# Antibody variants against the tRNA-binding domain of phenylalanine–tRNA ligase

The target is the tRNA-binding domain of the phenylalanine–tRNA ligase beta subunit from *Pseudomonas aeruginosa*.

Target sequence: AGAFSGVVVGEVLSTEQHPDADKLRVCQVSNGSETFQVVCGAPNVRAGLKIPFAMIGAELPDDFKIKKAKLRGVESFGMLCSAKELQISEENAGLLELPADAPVGQDVR

Starting antibody Fv, numbered sequentially along each chain: VH: QVQLVQSGAEVKKPGASVKVSCKASGYTFTDLYINWMRQAPGQGLEWMGWIDEGLDGITYADKFQGRVTFTLDTSISTAYMELSRLRSDDTAVYYCARAGEEDLEGGLAYWGQGTLVTVSS VL: DVVMTQSPLSLPVTLGQPASISCRSSQSLLDFRGEYLLHWYLQKPGQSPQLLIYLASERYSGVPDRFSGSGSGTDFTLKISRVEAEDVGVYYCMQSLKEPYTFGQGTKLEIK

Predicted starting complex, target first:
């Protein structure tokens, strides 16, 4: 069932090492019209990847509302999602990778 | 210097309500969350919920849903917690707390001094 | 609810000796960014809790380096390398991954 809202196809435009957190990447993510800074700890994040992008105000399963975050001084304006976080499957080792031709900006549901 | 200063101790009868204030000074973060906790005498800490200063959002722990209300007065940087239909087991020290400036997800860096609420007949 | 279980609940320690406190959660505390949302507080007698360690292993500003945190998944440890008289109080772990946020039962550290 569509137990989430506010999640679109995003494209990771770039990543760089978080300046103060070894396991985190600072990513620039496009929703098709704007680019957002998003902090991500998933091992598979990389430039060119299409992923479910939960923007600020998105509602994920189990009443999880996406809020602005700041970790060690770096702001994050959304969340890149795994299949488990969207309750599509139990897979949570990394981000849900969408097809290379997925249309950026389209509602993932 | 960041401080959270709470209102003074209260003595209440069962069935009454109490409203505890928590005034922030030293800075204001637009995206800060004020968390409320309580601690019964000789017991551990219990989280009651949070309220978002900058974005519309409030969460109440299920145990308190229907009895607790969090509000803000942003003009004086003050959060309020109101607990209604008080019972003797609501006797506790109530705390407000918020995260530090660098890590919104990094634990509660600033705590108020606590407000003792005693509920007795 | 995520259950946080501390051990020991009472910890008498000789001054200058190490101390170790365990905190276990009923589910993984790993968040979407790869951080463990597990924090440690000390409540000294008559005081509000104070933050010692955040994100499992990060020492909060002003906390002496004799305090350290470690762990992953569901199993976390706070260590004090050399206990001092000022370390007396009750130590709590707290998870902030899932609402309601929950605390361990507390570990009372005393000098014997």
């Amino acid at each position: 069932a569509g137990a989430f809202s506010g999640v679109v196809v995003g494209e990771v435009l770039s990543t760089e090492q978080h300046p103060d957190a070894d396991k985190l990447r600072v990513c620039q993510v496009s929703n098709g019209s704007e680019t957002f800074q998003v902090v991500c700890g998933a091992p598979n994040v990389r430039a060119g990847l299409k992923i479910p992008f939960a923007m600020i105000g998105a509602e994920l399963p189990d009443d999880f509302k996406i809020k602005k975050a700041k970790l060690r001084g770096v702001e994050s304006f959304g969340m890149l999602c795994s299949a488990k976080e969207l309750q599509i499957s139990e897979e949570n080792a990394g981000l849900l990778e969408l097809p290379a031709d997925a249309p950026v900006g389209q509602d993932v549901r | 210097q960041v401080q959270l200063v709470q209102s003074g101790a209260e003595v209440k009868k069962p069935g009454a309500s109490v409203k505890v204030s928590c005034k922030a000074s030293g800075y204001t973060f637009t995206d800060l969350y004020i968390n409320w906790m309580r601690q019964a005498p000789g017991q551990g800490l219990e989280w009651m919920g949070w309220i978002d200063e900058g974005l519309d959002g409030i969460t109440y722990a299920d145990k308190f849903q229907g009895r607790v209300t969090f509000t803000l007065d942003t003009s004086i940087s003050t959060a309020y917690m109101e607990l209604s239909r008080l019972r003797s087991d609501d006797t506790a020290v109530y705390y407000c707390a918020r995260a530090g400036e660098e890590d919104l997800e990094g634990g509660l860096a600033y705590w108020g001094q606590g407000t003792l609420v005693t509920v007795s007949s | 609810d995520v259950v946080m279980t501390q051990s020991p609940l009472s910890l008498p320690v000789t001054l200058g000796q190490p101390a170790s406190i365990s905190c276990r959660s009923s589910q993984s505390l790993l968040d979407f960014r790869g951080e463990y949302l597990l924090h440690w507080y000390l409540q000294k007698p008559g005081q509000s809790p104070q933050l010692l360690i955040y994100l499992a292993s990060e020492r909060y500003s002003g906390v002496p380096d004799r305090f350290s945190g470690s762990g992953s998944g569901t199993d976390f440890t706070l260590k004090i390398s050399r206990v001092e008289a000022e370390d007396v109080g009750v130590y709590y772990c707290m998870q902030s991954l899932k609402e309601p946020y929950t605390f361990g039962q507390g570990t009372k550290l005393e000098i014997k």

All structures and binding effects described here are computed predictions that only experiments could confirm.

## 1. Heavy Tyr33→Glu

The first mutation replaces an aromatic ring in CDR-H1 with an acid. The starting design cannot be placed reliably on the target, so the tyrosine's partners are unknown. The variant is less likely to bind, by the model, and its placement is also too uncertain to suggest why. The starting design remains the current lead.

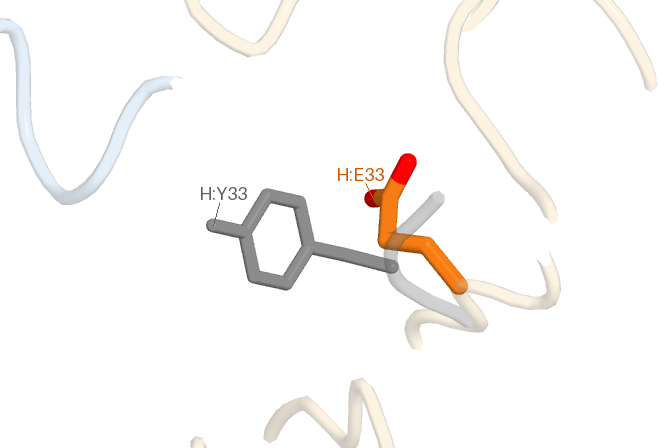
Heavy Tyr33→Glu, with the old binder overlaid on the new pose, the old side chain gray and the new one orange; target residues, blue in close-ups, are too distant to appear. Dashes in these pictures mark polar contacts in a single prediction; only those that persist from model to model count as bonds in the text.

## 2. Heavy Asp31→Tyr and light Phe32→Leu

Heavy Asp31→Tyr adds a ring to CDR-H1, while light Phe32→Leu removes one from CDR-L1. Neither original residue has known contacts. Together they are expected to reduce affinity, and the pair is dropped without either being singled out as the cause.

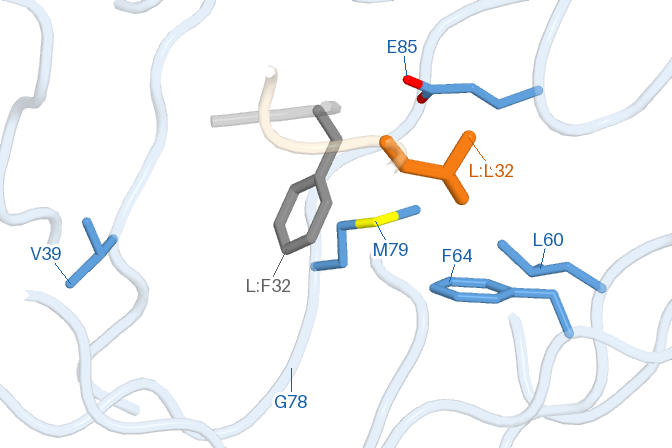
Light Phe32→Leu among target residues including Phe64, Met79 and Glu85.

## 3. Heavy Asp103→His

In CDR-H3, an aspartate with undefined partners becomes a larger, mostly neutral histidine. The modelled interaction gets weaker, so aspartate stays. Without a dependable structure, the effects of charge and size cannot be separated.

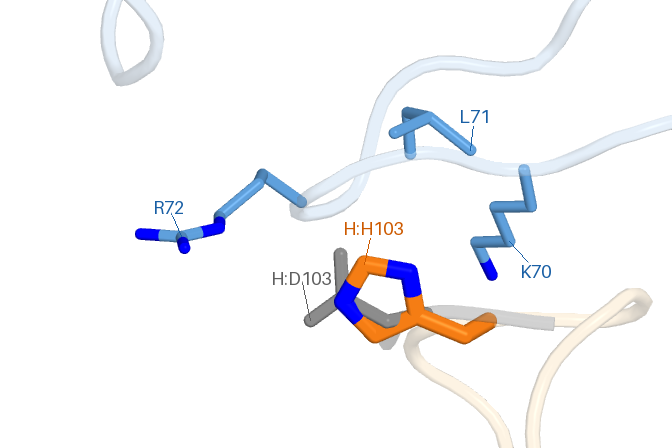
Heavy Asp103→His beside target Lys70, Leu71 and Arg72.

## 4. Light Arg33→Ala

This mutation trims a long, positive CDR-L1 side chain, whose contacts are unresolved, to a methyl group. It is predicted to be tolerated, with no gain, and the current lead is unchanged. The arginine appears to offer little net benefit.

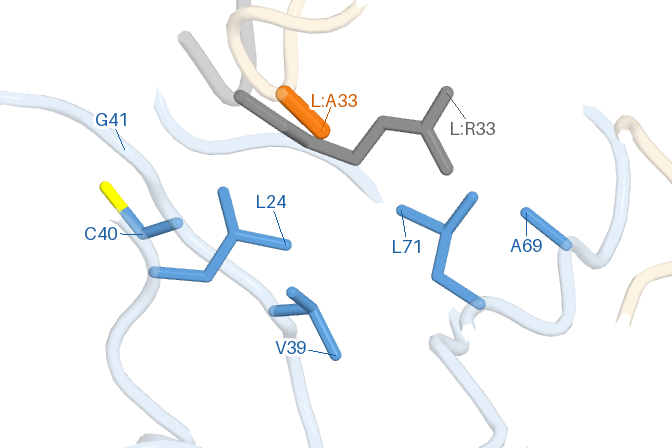
Light Arg33→Ala near target Leu24, Val39, Ala69 and Leu71.

## 5. Heavy Trp50→Ala

Alanine replaces a bulky CDR-H2 tryptophan that has no assignable target contact. The change is predicted to be damaging and is discarded. The indole may supply binding surface or support neighbouring loops, but the geometry is too doubtful to say.

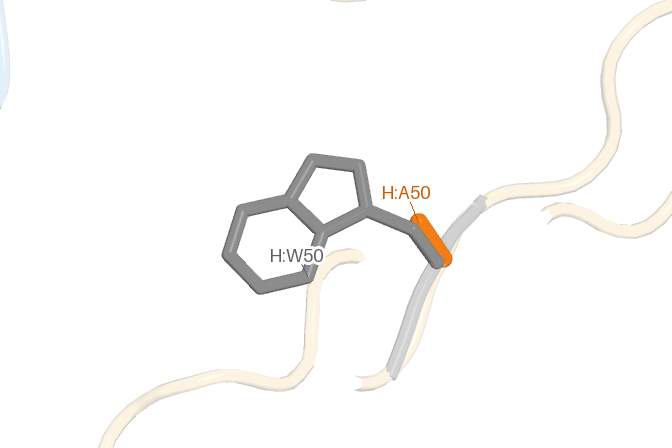
Heavy Trp50→Ala, with the old binder overlaid on the new pose and no target residue close enough to draw.

## 6. Heavy Glu102→Trp and heavy Glu105→Tyr

Two CDR-H3 acids, both with unknown partners, become aromatic. By the model, this variant is less likely to bind than the current lead, which keeps both glutamates. No trustworthy pose shows which mutation is responsible.

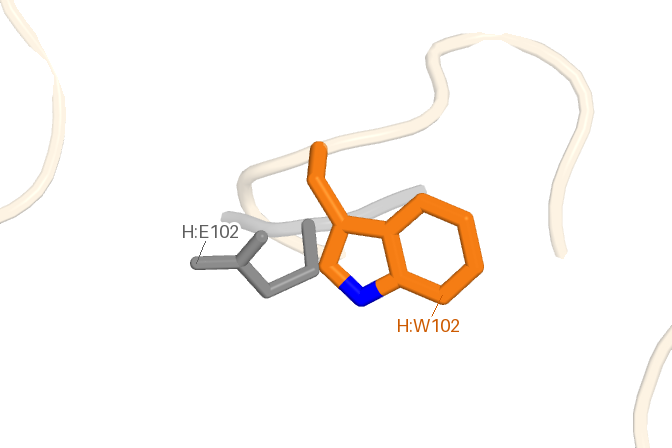
Heavy Glu102→Trp, with the old binder superposed on the new pose and no target residue within range.

## 7. Heavy Leu104→Ile

A CDR-H3 leucine in uncertain surroundings is exchanged for its isomer. The mutation is expected to reduce affinity and is not kept. Branching closer to the backbone might disturb the loop, although no reliable complex supports that inference.

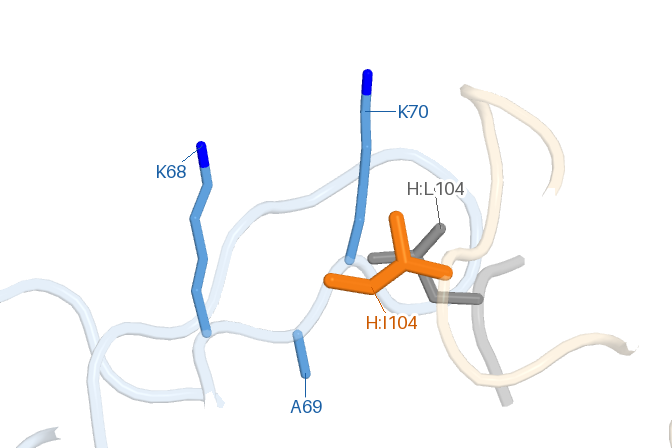
Heavy Leu104→Ile alongside target Lys68, Ala69 and Lys70.

## 8. Heavy Glu102→Gly

Here heavy Glu102, its contacts undetermined, loses its side chain altogether. The modelled interaction weakens, leaving the starting design in place. Lost charge or added flexibility could be responsible, but the binding mode remains unresolved.

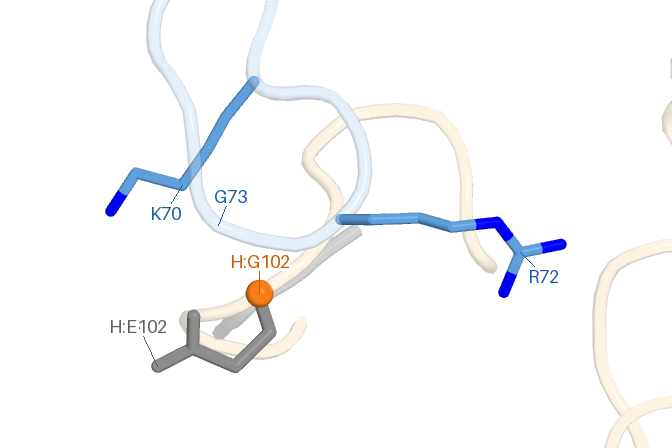
Heavy Glu102→Gly with target Lys70, Arg72 and Gly73.

## 9. Light Arg33→Tyr

The CDR-L1 arginine, without established partners, now becomes tyrosine. This is predicted to be advantageous, and the variant becomes the current lead.

The complex can now be interpreted, with the ring resting against target Val39, Ala69, Leu71 and Ser76. This largely nonpolar patch suits an aromatic group better than a charged one. Since alanine makes no appreciable difference, the gain probably comes from covering the patch more than from removing arginine.

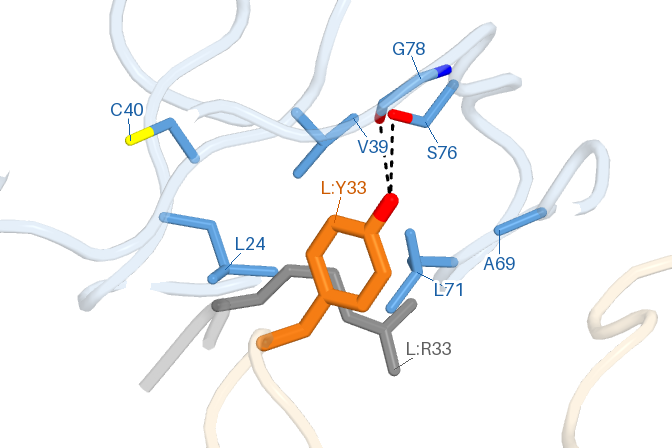
Light Arg33→Tyr among target residues including Val39, Ala69, Leu71 and Ser76.

## 10. Heavy Tyr33→Glu and heavy Asp103→Ser

Heavy Tyr33, which only grazes target Lys67, becomes glutamate, and heavy Asp103, hydrogen-bonded to the backbone of target Arg72, becomes serine. The modelled interaction probably gets weaker, and neither mutation is retained.

Serine preserves the hydrogen bond, whereas glutamate finds no lasting partner. Elsewhere, heavy Thr30 and the backbone of light Tyr33 gain hydrogen bonds to target Lys68 and Lys23, respectively. However, light Phe32 loses contact with target Glu85, as does light Tyr33 with target Val39. The lost packing may outweigh the new bonds, though neither mutation can be blamed alone.

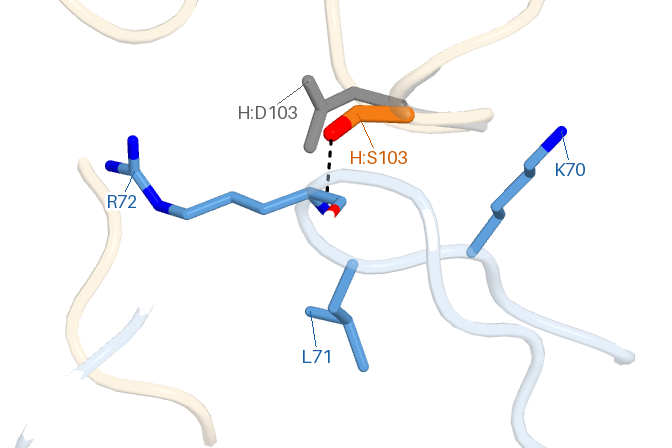
Heavy Asp103→Ser beside target Lys70, Leu71 and Arg72.

## 11. Heavy Leu32→Tyr and heavy Gly57→Met

These mutations enlarge residues in CDR-H1 and CDR-H2 that do not consistently reach the target. The pair is expected to enhance affinity and is carried forward.

Heavy Tyr32 hydrogen-bonds to target Lys70, heavy Met57 lies against target Lys65 and Lys67, and heavy Glu105 gains a salt bridge to that same Lys67. Lysine's long hydrocarbon stem is a plausible surface for methionine, but either mutation or both could account for the gain.

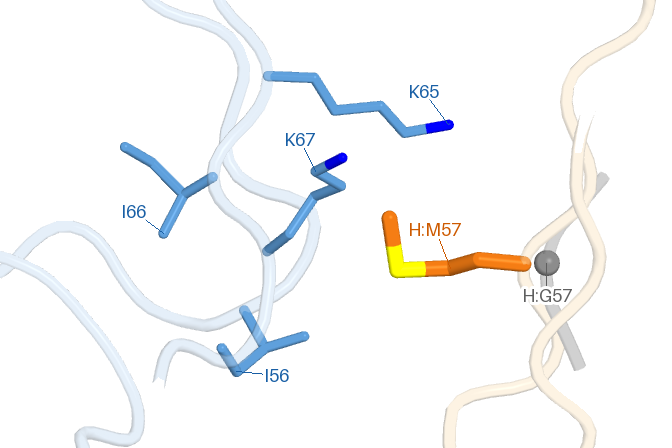
Heavy Gly57→Met with target Ile56, Lys65, Ile66 and Lys67.

## 12. Light Phe32→Ile

Light Phe32, which touches target Phe64, Met79 and Glu85, gives way to a smaller, branched isoleucine. The variant is slightly more likely to bind, by the model, and takes over as the current lead. Only the contact with target Met79 survives, so the contacts do not explain the improvement.

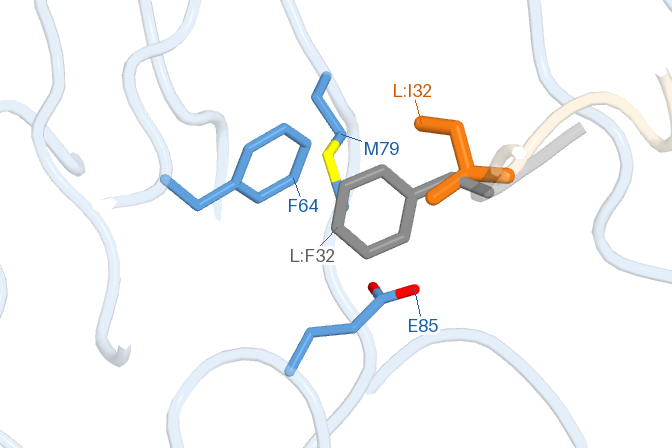
Light Phe32→Ile near target Phe64, Met79 and Glu85.

## 13. Heavy Glu102→Gly

Glycine again replaces heavy Glu102, which now forms backbone-to-backbone hydrogen bonds with target Arg72 and Gly73, plus a side-chain bond to the latter's backbone. The mutation is predicted to be damaging, and glutamate stays.

Glycine keeps the backbone pairing but cannot make the side-chain bond. That loss, perhaps with a looser loop, would also fit variant 8.

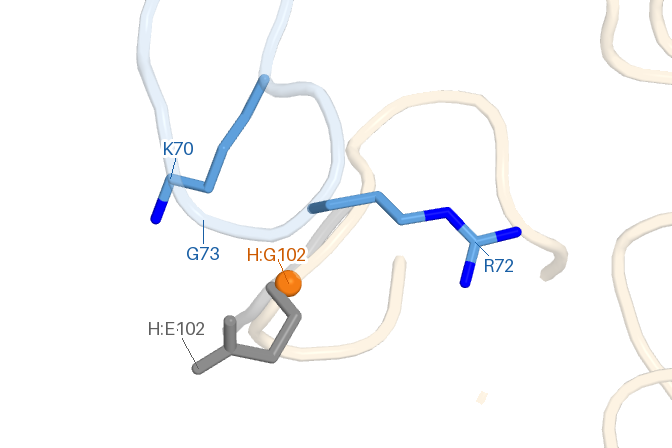
Heavy Glu102→Gly next to target Lys70, Arg72 and Gly73.

## 14. Heavy Tyr33→Ala

In the current lead, heavy Tyr33 leans on target Lys67 and hydrogen-bonds to the backbone of target Lys68. Cutting it to alanine is expected to reduce affinity, so the variant is set aside.

Alanine makes no persistent contact. Light Lys98 gains a hydrogen bond to the backbone of target Asp62, but heavy Glu102 loses its side-chain bond to target Gly73. Salt bridges from heavy Glu105 to target Lys67 and from light Glu58 to target Arg72 also disappear. A side chain that reaches Lys67 may therefore help steady the wider interface.

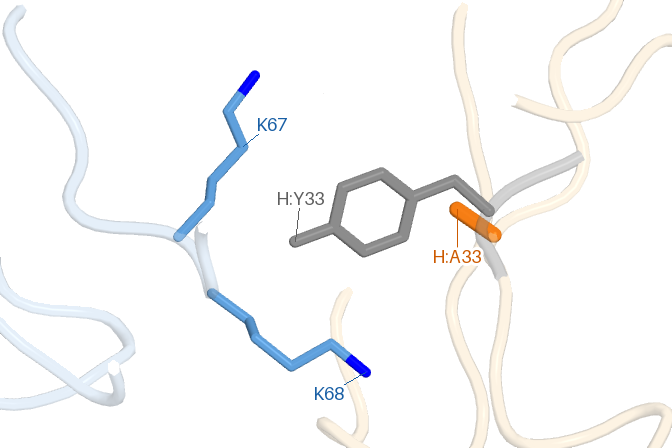
Heavy Tyr33→Ala with target Lys67 and Lys68.

## 15. Heavy Leu55→Phe

Phenylalanine replaces a CDR-H2 leucine that sits against target Ile56 and Lys68. The modelled interaction gets stronger, and the mutation joins the current lead. The ring keeps both contacts and also reaches target Phe77, suggesting that it covers more of this nonpolar surface.

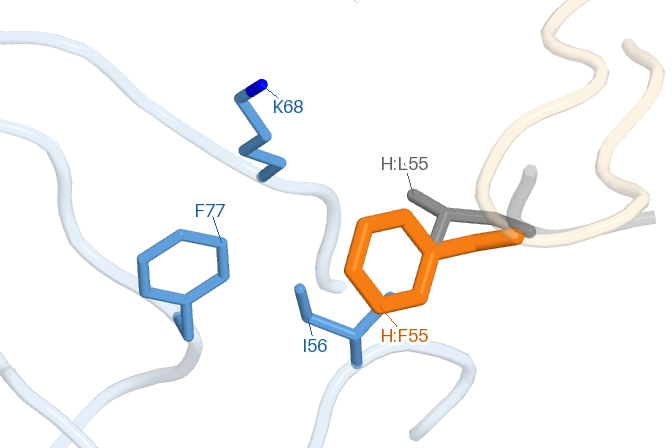
Heavy Leu55→Phe beside target Ile56, Lys68 and Phe77.

## 16. Light Tyr33→Phe

This mutation removes the hydroxyl from light Tyr33, now in contact with target Leu24, Val39 and Leu71. Predicted affinity is essentially unchanged, and tyrosine is retained. Phenylalanine touches the same residues, which implies that the ring does most of the work.

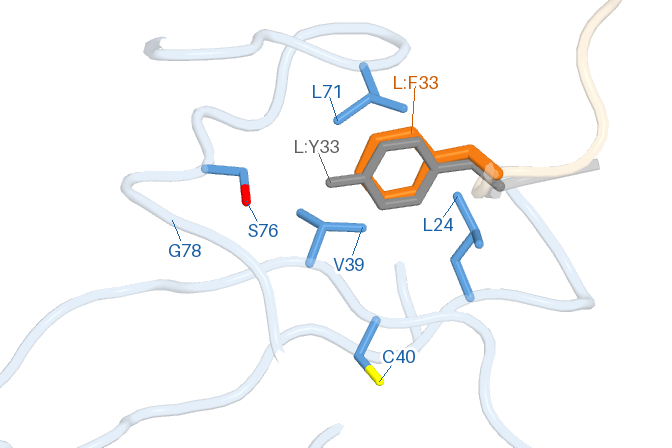
Light Tyr33→Phe among target residues including Leu24, Val39 and Leu71.

## 17. Heavy Tyr33→Glu

Glutamate replaces the CDR-H1 tyrosine that contacts target Lys67 and the backbone of target Lys68. The exchange is predicted to be tolerated, without displacing the current lead.

Heavy Glu33 forms a salt bridge with target Lys67, while heavy Glu105 loses its own. Similarly, target Lys65 gains a salt bridge to light Glu99 but loses contact with heavy Met57. These trades may roughly cancel. Glutamate fares worse in variant 1, and probably in the double variant 10, so its acceptability seems to depend on the surrounding interface.

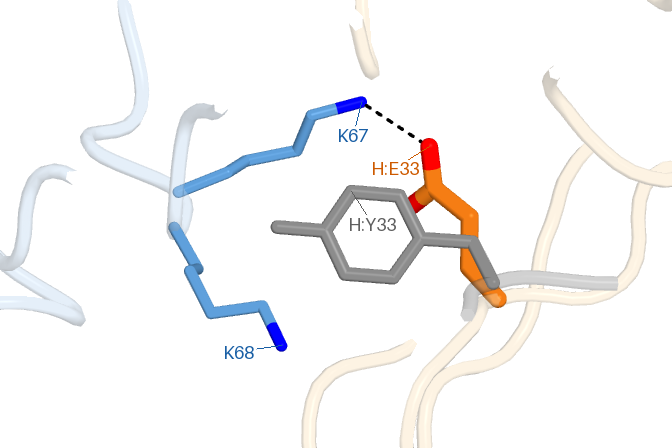
Heavy Tyr33→Glu with target Lys67 and Lys68.

## The preferred design and its interface

Variant 15 is the best overall, combining light Phe32→Ile and Arg33→Tyr with heavy Leu32→Tyr, Leu55→Phe and Gly57→Met. By the model, it is far more likely to bind than the starting design, although its interface is predicted with only moderate confidence.

Final sequence: VH: QVQLVQSGAEVKKPGASVKVSCKASGYTFTDYYINWMRQAPGQGLEWMGWIDEGFDMITYADKFQGRVTFTLDTSISTAYMELSRLRSDDTAVYYCARAGEEDLEGGLAYWGQGTLVTVSS VL: DVVMTQSPLSLPVTLGQPASISCRSSQSLLDIYGEYLLHWYLQKPGQSPQLLIYLASERYSGVPDRFSGSGSGTDFTLKISRVEAEDVGVYYCMQSLKEPYTFGQGTKLEIK

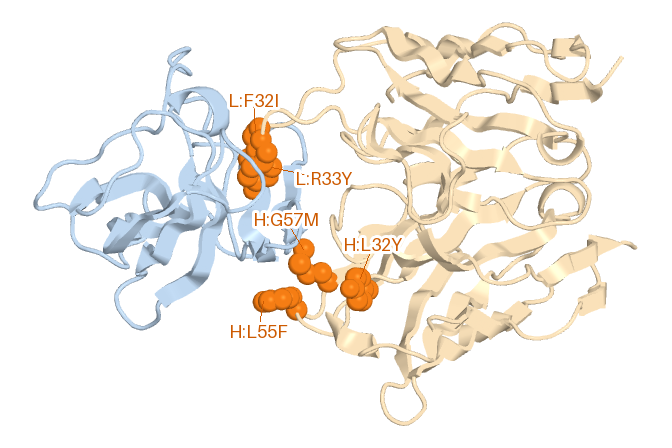
The whole final complex, with the target pale blue, the binder pale orange and side chains that differ from the start as orange spheres.

The predictions favor aromatic rings on two nonpolar patches: tyrosine or phenylalanine at light 33 against target Leu24, Val39 and Leu71, and phenylalanine at heavy 55 against target Ile56 and Phe77. Isoleucine at light 32, touching target Met79, has a slight edge over phenylalanine. Heavy Tyr32 and Met57 are supported only as a pair, and of the two only methionine keeps a steady contact in the final complex.

Along the target's basic stretch from Lys65 to Arg72, the predictions favor packing, backbone hydrogen bonds and acidic partners. Heavy Trp50 and Tyr33 lie against target Lys67, which pairs with heavy Glu105, while light Glu35 and Glu58 pair with target Arg72. Heavy Glu102, Asp103 and Leu104 hold the target backbone at Lys70, Arg72 and Gly73. The changes to avoid, by the model, are alanine at heavy 33 or 50, glycine at heavy 102, histidine at heavy 103, isoleucine at heavy 104, and aromatic replacement of heavy Glu102 and Glu105 together.